Biochemist: The target is a bacterial flavodoxin-like domain-containing protein, with this sequence: MKLTLLVGTMTGTAQLVAQELELVWDDGEMHVETLLMDQLDSSVFARDGVFLLVTSTYGQGDVPDNAKALYEDLKAKRPDLSRVRYGVFGLGDRTYAETFNFGGKRFDELLGELGARRIGERVQHDAASGVLPEEMATQWGEGWIALAKGAAEAGVS

The starting design is a 75-residue minibinder: EEERARIEREIRAAASLDEMIDRMERAGIDPIEFYREQVIERAREAGYSPEEAEEYFERRKRRYLEKYARRRARR

Predicted complex (target, then binder):
């Protein structure tokens, strides 16, 4: 099974989460590839396998700077993503309650609008919680990876 | 000092863990120690005591060492 981790980050936190998940998941059965969103466009979703978006929130609810080109390309081209299965691990800070985790939310809403189907619930990590996001991600990931494998098998036809 | 900071930014920009380790080795930076420093700093920022931060690193260290050992075995 192929899994592509798409990383949107300002300060590197989402990248650390992705690296920790790569450590846990990449083995002889899973092929895990981590891509920073910096140079990506919407054609990235033409890859085989499942996607996990690991992305922070910037400012008053924006996607991170390195994710903006991909996000805007998706909005402009509006590709048909109906064969895409994905998850979202969002990073935010509840201090900005009205825009809490909007980076992940914006991607989730846009991908769904374009036909993609999310695997599991969108995760909303809170920087103010005192829980390290990479720790939360590995605990959550035990359940999510099983769902992702089931989704990949169901979609192979 | 400024050159070191630039090098560390390039290391952190690596997309994958394998690439990050490669960049550290080319720069003469110990990958195990660099990872430790990062983990400890993050734990302290989250409110861990120094002892708690070290314990947290020790729990994470095993997977990192396994990854590093696999890379060395490919040589």

Where does it sit?

Structural biologist: Against a largely helical, acidic surface. The target offers Leu16, Leu23, Val24, Leu36 and Leu132 for hydrophobic contact, Gln15 for hydrogen bonding, and the carboxylates of Glu20, Glu134 and Glu135. The binder meets them mainly with helices 3 and 4 and the loop between helices 1 and 2. All the structures and changes in binding here are computed, not measured. Each variant is built on the best design so far, the incumbent, and compared with it.

Biochemist: What would you expect from Tyr35Thr, Gln38Arg and Arg42Phe, in helix 3?

Structural biologist: Weaker binding, likely. Binder Tyr35 hydrogen-bonds to target Glu20, Gln38 grazes target Leu16, and Arg42 lies against target Leu16 and Leu132 while pairing with Glu134. Threonine is probably too short to replace the tyrosine, and phenylalanine cannot form a salt bridge. The variant has no reliable placement, so its new contacts are unknown.

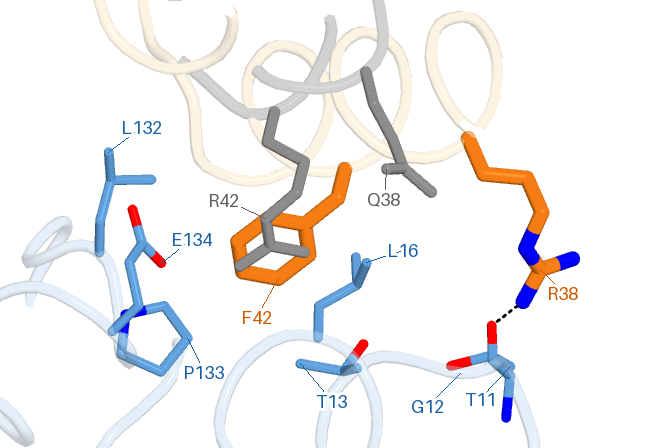
Arg42Phe and Gln38Arg near target Leu16, Leu132 and Glu134, with old side chains gray, new ones orange and target residues blue. Only one of the repeated predictions is pictured each time, with dashes for its possible hydrogen bonds; the text goes by what most predictions agree on, which may be fewer bonds.

Biochemist: Predict the effect of Arg42Thr, Tyr48Asn and Arg60Tyr on complex formation.

Structural biologist: It is predicted to be disfavoured, with no dependable pose. Besides Arg42, the binder gives up loop residue Tyr48, which hydrogen-bonds to target Glu135, and Arg60 in helix 4, which pairs with target Glu20. Shedding positive charge plausibly hurts on an acidic surface.

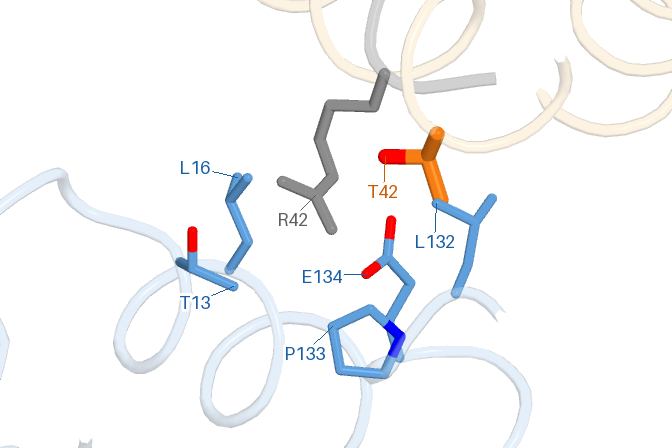
Arg42Thr near target Leu16, Leu132 and Glu134, with the variant laid onto the earlier pose.

Biochemist: How does the Met20Asn, Tyr48Ser, Arg60His variant bind?

Structural biologist: More weakly than the incumbent, by prediction, and its position is uncertain. Binder Met20, in helix 2, only brushes target Gln19. Serine and a mostly neutral histidine seem poor substitutes for the long side chains that reach target Glu135 and Glu20.

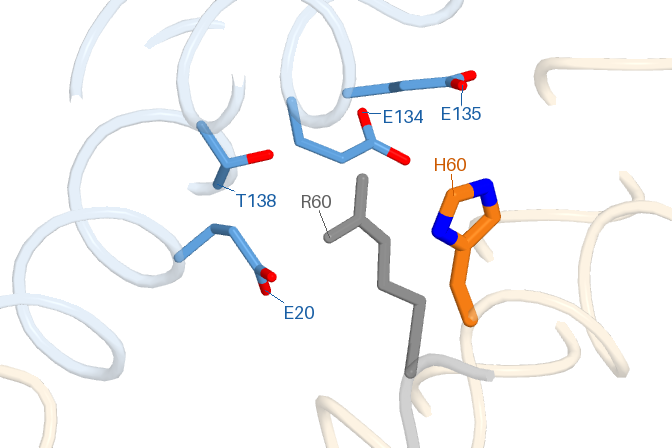
Arg60His with target Glu20, Glu134 and Glu135.

Biochemist: What would you expect from Arg12Tyr, Leu17Met and Met20Leu?

Structural biologist: Probably weaker binding. Binder Arg12, in helix 1, bonds to target Gln15 through its backbone, and Leu17, in helix 2, rests on target Leu23. The new residues could in principle do the same, yet no clear pose emerges. The contacts don't explain this one.

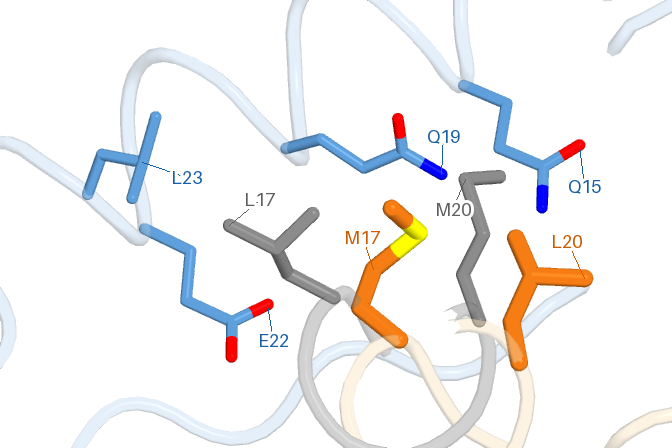
Leu17Met and Met20Leu near target Gln19, Glu22 and Leu23, with the variant laid onto the earlier pose.

Biochemist: Predict the outcome of Ser16Gly, Leu17Val and Tyr56Phe.

Structural biologist: Complex formation is predicted to be about unaffected. Binder Val17 keeps target Leu23, adds Gln19 and Glu22, and bonds to Glu22 through its backbone. Gly16 touches only lightly, as the serine did, while the backbone at binder 13, 14 and 18 gains hydrogen bonds. In helix 4, Phe56 keeps target Leu132 and adds Glu135, but binder Tyr48 loses its bond to that glutamate. Gains and losses may cancel, and the starting design remains the incumbent.

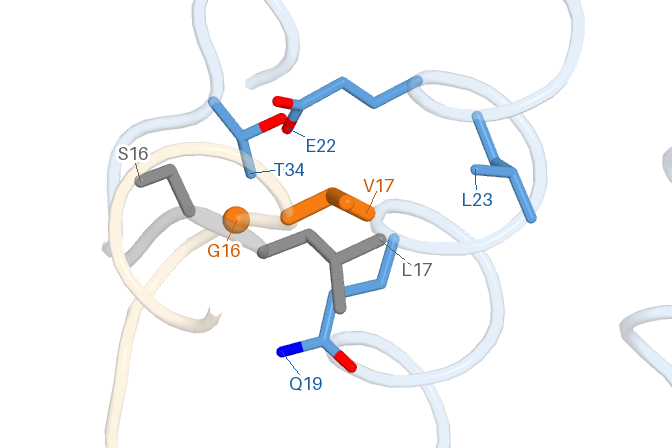
Leu17Val and Ser16Gly with target Gln19, Glu22, Leu23 and Thr34.

Biochemist: How does the variant with Ala43Met, Arg60Tyr and Arg63Tyr compare?

Structural biologist: It is modelled to bind more weakly, with no trustworthy placement. Binder Ala43 just reaches target Leu132, and Arg63 leans on target Val24. Tyrosine could supply similar nonpolar contact, but helix 4 loses positive charge, including Arg60's salt bridge to target Glu20, which may matter more.

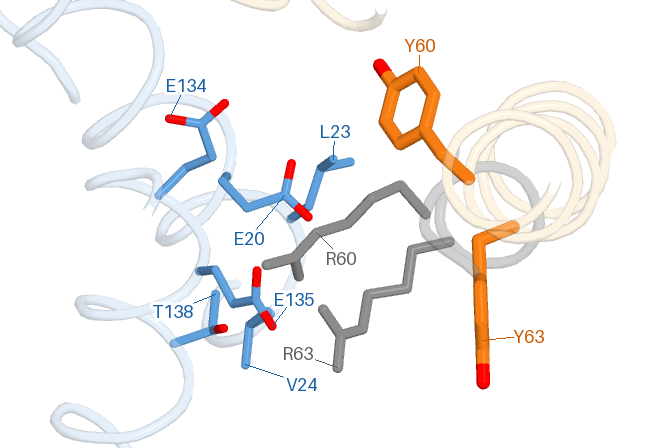
Arg60Tyr and Arg63Tyr near target Glu20 and Val24, with the variant laid onto the earlier pose.

Biochemist: What would you expect from Arg12Phe, Arg36Ala and Tyr48Ala?

Structural biologist: Weaker binding, likely, and the pose is unresolved. Binder Arg12 makes its bond through the backbone, and Arg36 has no steady partner. Alanine cannot replace Tyr48's bond to target Glu135, though the reduced positive charge could also contribute.

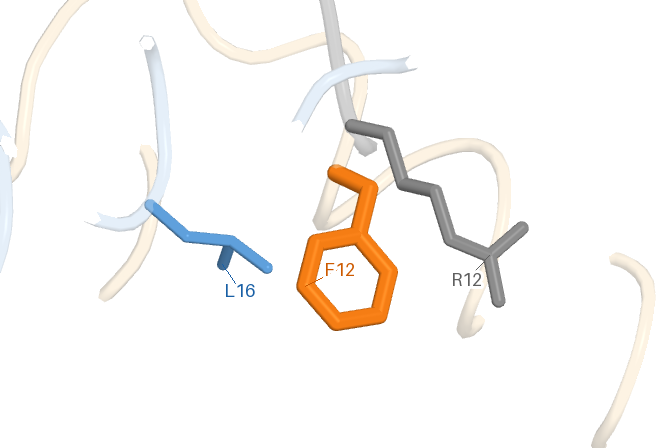
Arg12Phe with target Leu16.

Biochemist: Predict the outcome of Arg42Gln, Tyr48Trp and Arg63Phe.

Structural biologist: The complex is predicted to be disfavoured, with no convincing arrangement. Glutamine lacks the charge that pairs with target Glu134, tryptophan lacks the hydroxyl for Glu135, and phenylalanine puts a rigid ring where a flexible chain meets Val24. Any of these could be responsible.

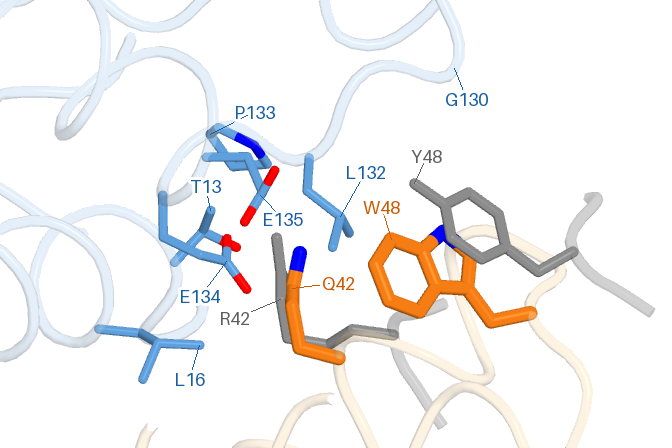
Arg42Gln and Tyr48Trp with target Leu16, Leu132, Glu134 and Glu135.

Biochemist: How does Leu17Tyr with Arg42His and Arg60His bind?

Structural biologist: Less tightly than the incumbent, in the prediction, and without a settled pose. The histidines are unlikely to preserve the salt bridges to target Glu134 and Glu20, and tyrosine adds bulk beside target Leu23.

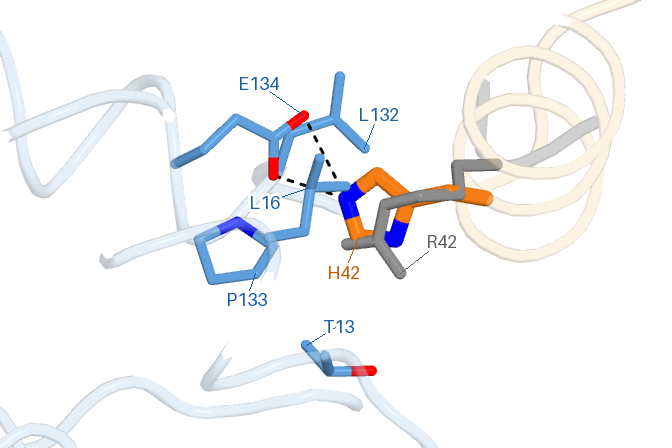
Arg42His with target Leu16, Leu132 and Glu134.

Biochemist: What would you expect from Ala15Gly, Leu17Val and Met20Gln?

Structural biologist: Stronger binding, probably, with a shifted pose. Binder Gly15 forms a backbone-to-backbone hydrogen bond with target Leu36, which the alanine merely rested against. Val17 leaves target Leu23 for Gln15, Gln19 and Thr34, pairing backbones with Thr34, and binder Gln20 bonds to target Gln15. There are costs, including binder Tyr35's bond to target Glu20. Glycine may let the loop approach the target's strand, but no swap is isolated. This becomes the incumbent.

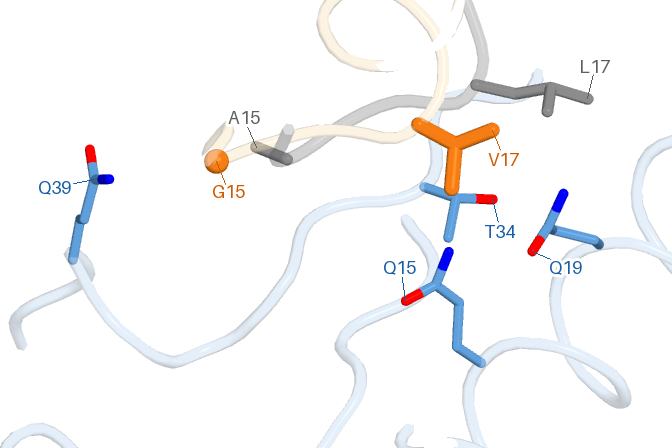
Leu17Val and Ala15Gly near target Gln15, Gln19 and Thr34, with the old binder laid onto the new pose.

Biochemist: Predict the outcome of Ala14Gly, Ser16Gly and Arg71Trp.

Structural biologist: Complex formation is predicted to be favoured, and the pose moves again. The old residues touched the target only lightly; now Gly16 skims target Glu22 and Thr34, while Gly14 and Trp71 have no steady partners. Binder Gly15 trades its bond to target Leu36 for one to Gln15, and the backbones of binder Arg12 and Val17 bond to target Gln15 and Glu22, respectively. I infer that a run of glycines helps the main chain fit. All three swaps carry forward.

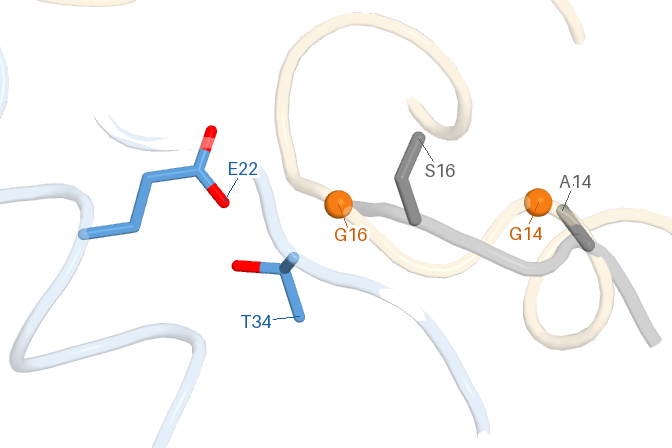
Ser16Gly and Ala14Gly near target Glu22 and Thr34, with the old binder laid onto the new pose.

Biochemist: How does the Ala13Leu, Tyr35His, Lys67Leu variant compare?

Structural biologist: It is predicted to bind far more weakly, and cannot be placed reliably. In the incumbent, Ala13 grazes target Leu36, and Tyr35 again bonds to target Glu20 while covering Leu23. Lys67, in helix 4, lies across target Leu23 and pairs with Glu22 and Asp26. Leucine keeps only the nonpolar half of that role, and histidine may fall short of target Glu20.

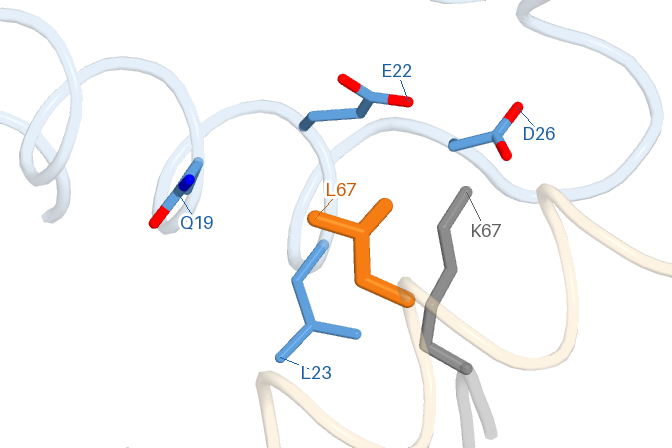
Lys67Leu with target Glu22, Leu23 and Asp26.

Biochemist: What would you expect from Val17His, Tyr35His and Arg70Lys?

Structural biologist: Much weaker binding, likely, with no credible pose. Binder Val17 nestles among target Gln19, Glu22 and Leu23, where a polar ring may fit badly, and Arg70 bonds to the backbone of target Asp26. Tyr35His recurs in a large loss, making it suspect without isolating it.

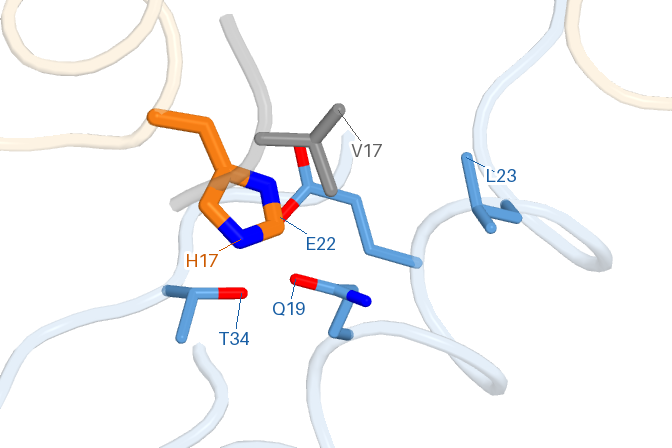
Val17His near target Gln19, Glu22 and Leu23, with the variant laid onto the earlier pose.

Biochemist: Predict the outcome of Gly16Val, Val17Asn and Arg60Trp.

Structural biologist: The complex is predicted to be strongly disfavoured, though it has new contacts in a shifted pose. Binder Val16 meets target Glu22 and Leu23, Asn17 bonds to target Glu22 and the Val32 backbone, and Trp60 settles on target Leu23. But target Glu20 loses both Arg60 and Tyr35, and binder Gly15 lets go of target Gln15. The new contacts apparently cannot replace those.

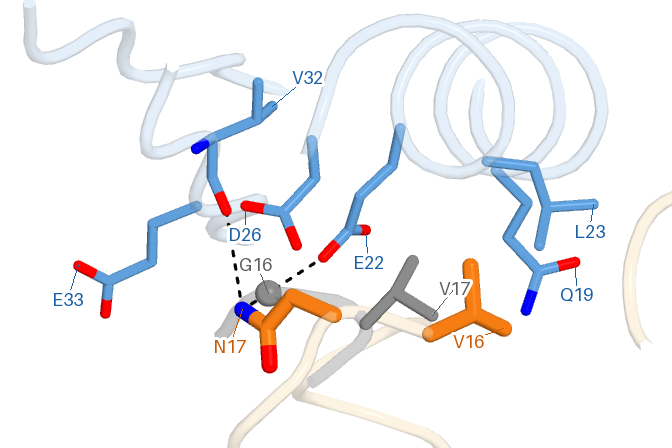
Val17Asn and Gly16Val near target Glu22, Leu23 and Val32, with the old binder laid onto the new pose.

Biochemist: How does Val39Arg alone compare?

Structural biologist: It is predicted to bind more tightly. The valine, in helix 3, has no steady contact. Arginine lays its long chain on target Leu16 and forms a salt bridge with target Glu20, suiting a spot where a leucine neighbours an acid. Binder Gln38 loses target Leu16, while Tyr56 gains a bond to target Glu134. The credit belongs to this one swap, which joins the incumbent.

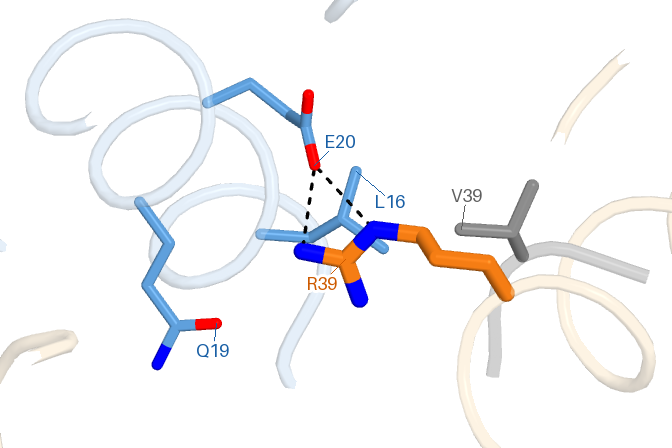
Val39Arg with target Leu16, Gln19 and Glu20.

Biochemist: What would you expect from Arg42Tyr, Lys61Arg and Lys67Arg?

Structural biologist: Far weaker binding, probably. Binder Tyr42 spreads over target Leu16, Leu132 and Glu134 but gives up the salt bridge. Position 61 stays out of contact. Arg67 keeps the pairing with target Glu22 and Asp26, though it no longer lies against Glu22, and binder Val17 loses target Gln19. These modest changes don't readily explain so large a drop.

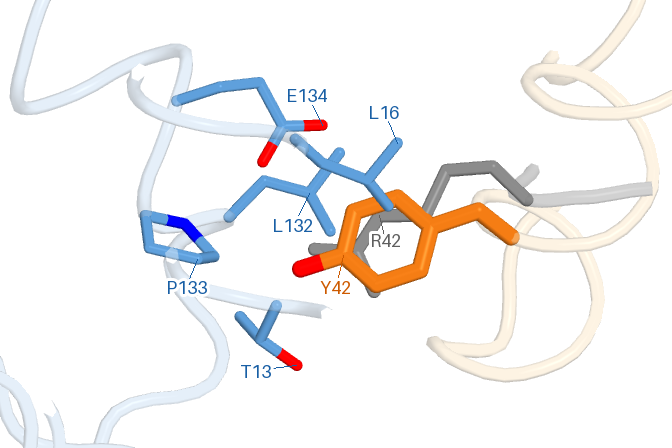
Arg42Tyr with target Leu16, Leu132 and Glu134.

Biochemist: Predict the outcome of Arg12Pro, Ala13Ser and Tyr56Val.

Structural biologist: Complex formation is predicted to be strongly disfavoured. Binder Pro12 and Ser13 touch only lightly, and the backbone bonds from binder 12 and 15 to target Gln15 disappear, perhaps because proline distorts the end of helix 1. Tyr56 covered target Leu132 and Glu134 and bonded to the latter, whereas valine just brushes Glu135. Both ends of the interface appear to suffer.

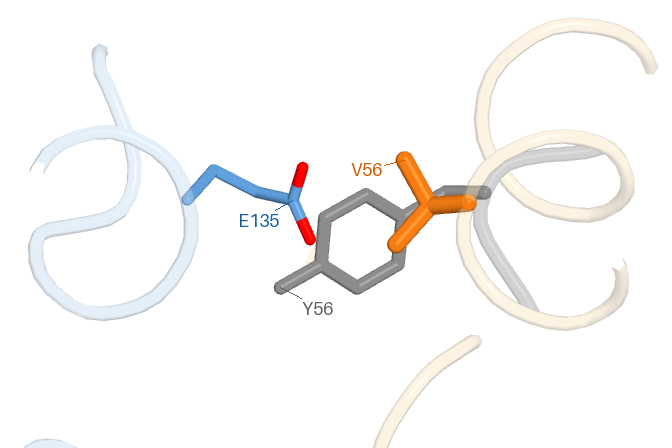
Tyr56Val near target Glu135, with the old binder laid onto the new pose.

Biochemist: How does the Glu41Ala, Arg42Tyr, Tyr64Phe variant bind?

Structural biologist: More tightly, by prediction, and it becomes the incumbent. Binder Tyr42 again covers target Leu16, Leu132 and Glu134, but now also hydrogen-bonds to Glu134 in place of the salt bridge. Phe64, in helix 4, rests on target Leu23 as the tyrosine did. Position 41 has no steady contact, though removing an acid may help near an acidic target. Arg42Tyr has thus appeared in both a large loss and a gain, so its companions evidently matter.

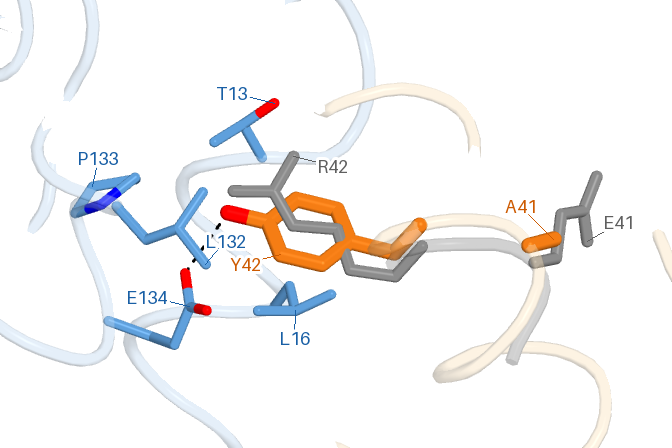
Arg42Tyr and Glu41Ala with target Leu16, Leu132 and Glu134.

Biochemist: What would you expect from Arg39Thr alone?

Structural biologist: Much weaker binding, likely. Threonine keeps neither the contact with target Leu16 nor the salt bridge to Glu20. Binder Tyr56 also stops lying against target Leu132 and Glu134, and Arg59 loses its pairing with target Glu135. That suggests Arg39 steadies the interface beyond its own contacts, so it stays.

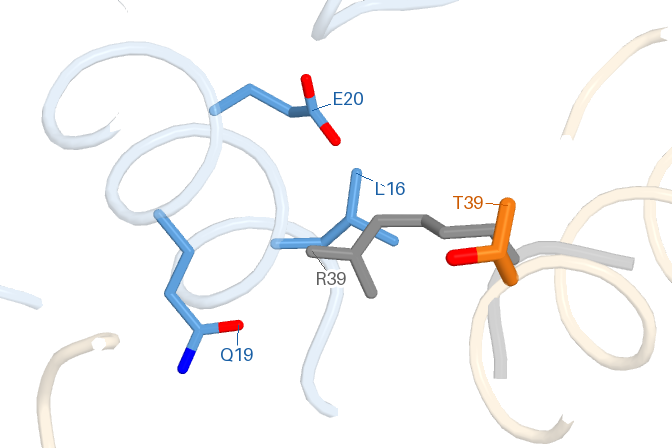
Arg39Thr with target Leu16, Gln19 and Glu20.

Biochemist: Which design is best overall?

Structural biologist: The incumbent, carrying Ala14Gly, Ala15Gly, Ser16Gly, Leu17Val, Met20Gln, Val39Arg, Glu41Ala, Arg42Tyr, Tyr64Phe and Arg71Trp. It is predicted to bind far better than the start, with a confidently modelled interface. Its sequence is: EEERARIEREIRAGGGVDEQIDRMERAGIDPIEFYREQRIAYAREAGYSPEEAEEYFERRKRRFLEKYARWRARR

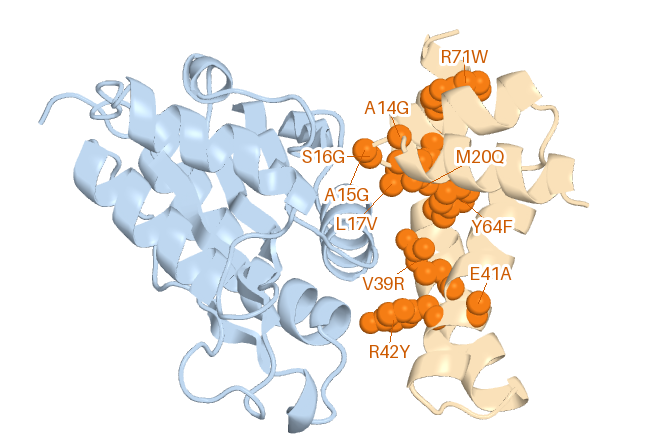
The whole final complex, with the target pale blue, the binder pale orange and side chains that differ from the start as orange spheres.

Biochemist: So what does this target want from a binder?

Structural biologist: The predictions favor side chains that cover a leucine while reaching a neighbouring acid. Binder Arg39, spanning target Leu16 and Glu20, has the clearest support. Lys67 does likewise with target Leu23, Glu22 and Asp26, Tyr35 with Leu23 and Glu20, and Tyr42 and Tyr56 with Leu132 and Glu134. Binder Arg59 and Arg60 add positive charge at target Glu135, with Arg60 also reaching Glu20, while Tyr48 and Phe64 cover target Leu132 and Leu23, respectively.

At the other end, they favor glycines at binder 14 to 16, whose backbone bonds to target Gln15, Gln19 and Thr34, followed by a compact valine at 17. Binder Asp18 still sits near target Glu22 and Asp26, a like-charge encounter that no variant addresses.

They argue against a short side chain at binder 39. More tentatively, since these swaps came in groups, they argue against losing the charge at 60 or 67, shortening the tyrosines at 35, 48 or 56, putting proline at 12, and placing bulky or polar residues at 17.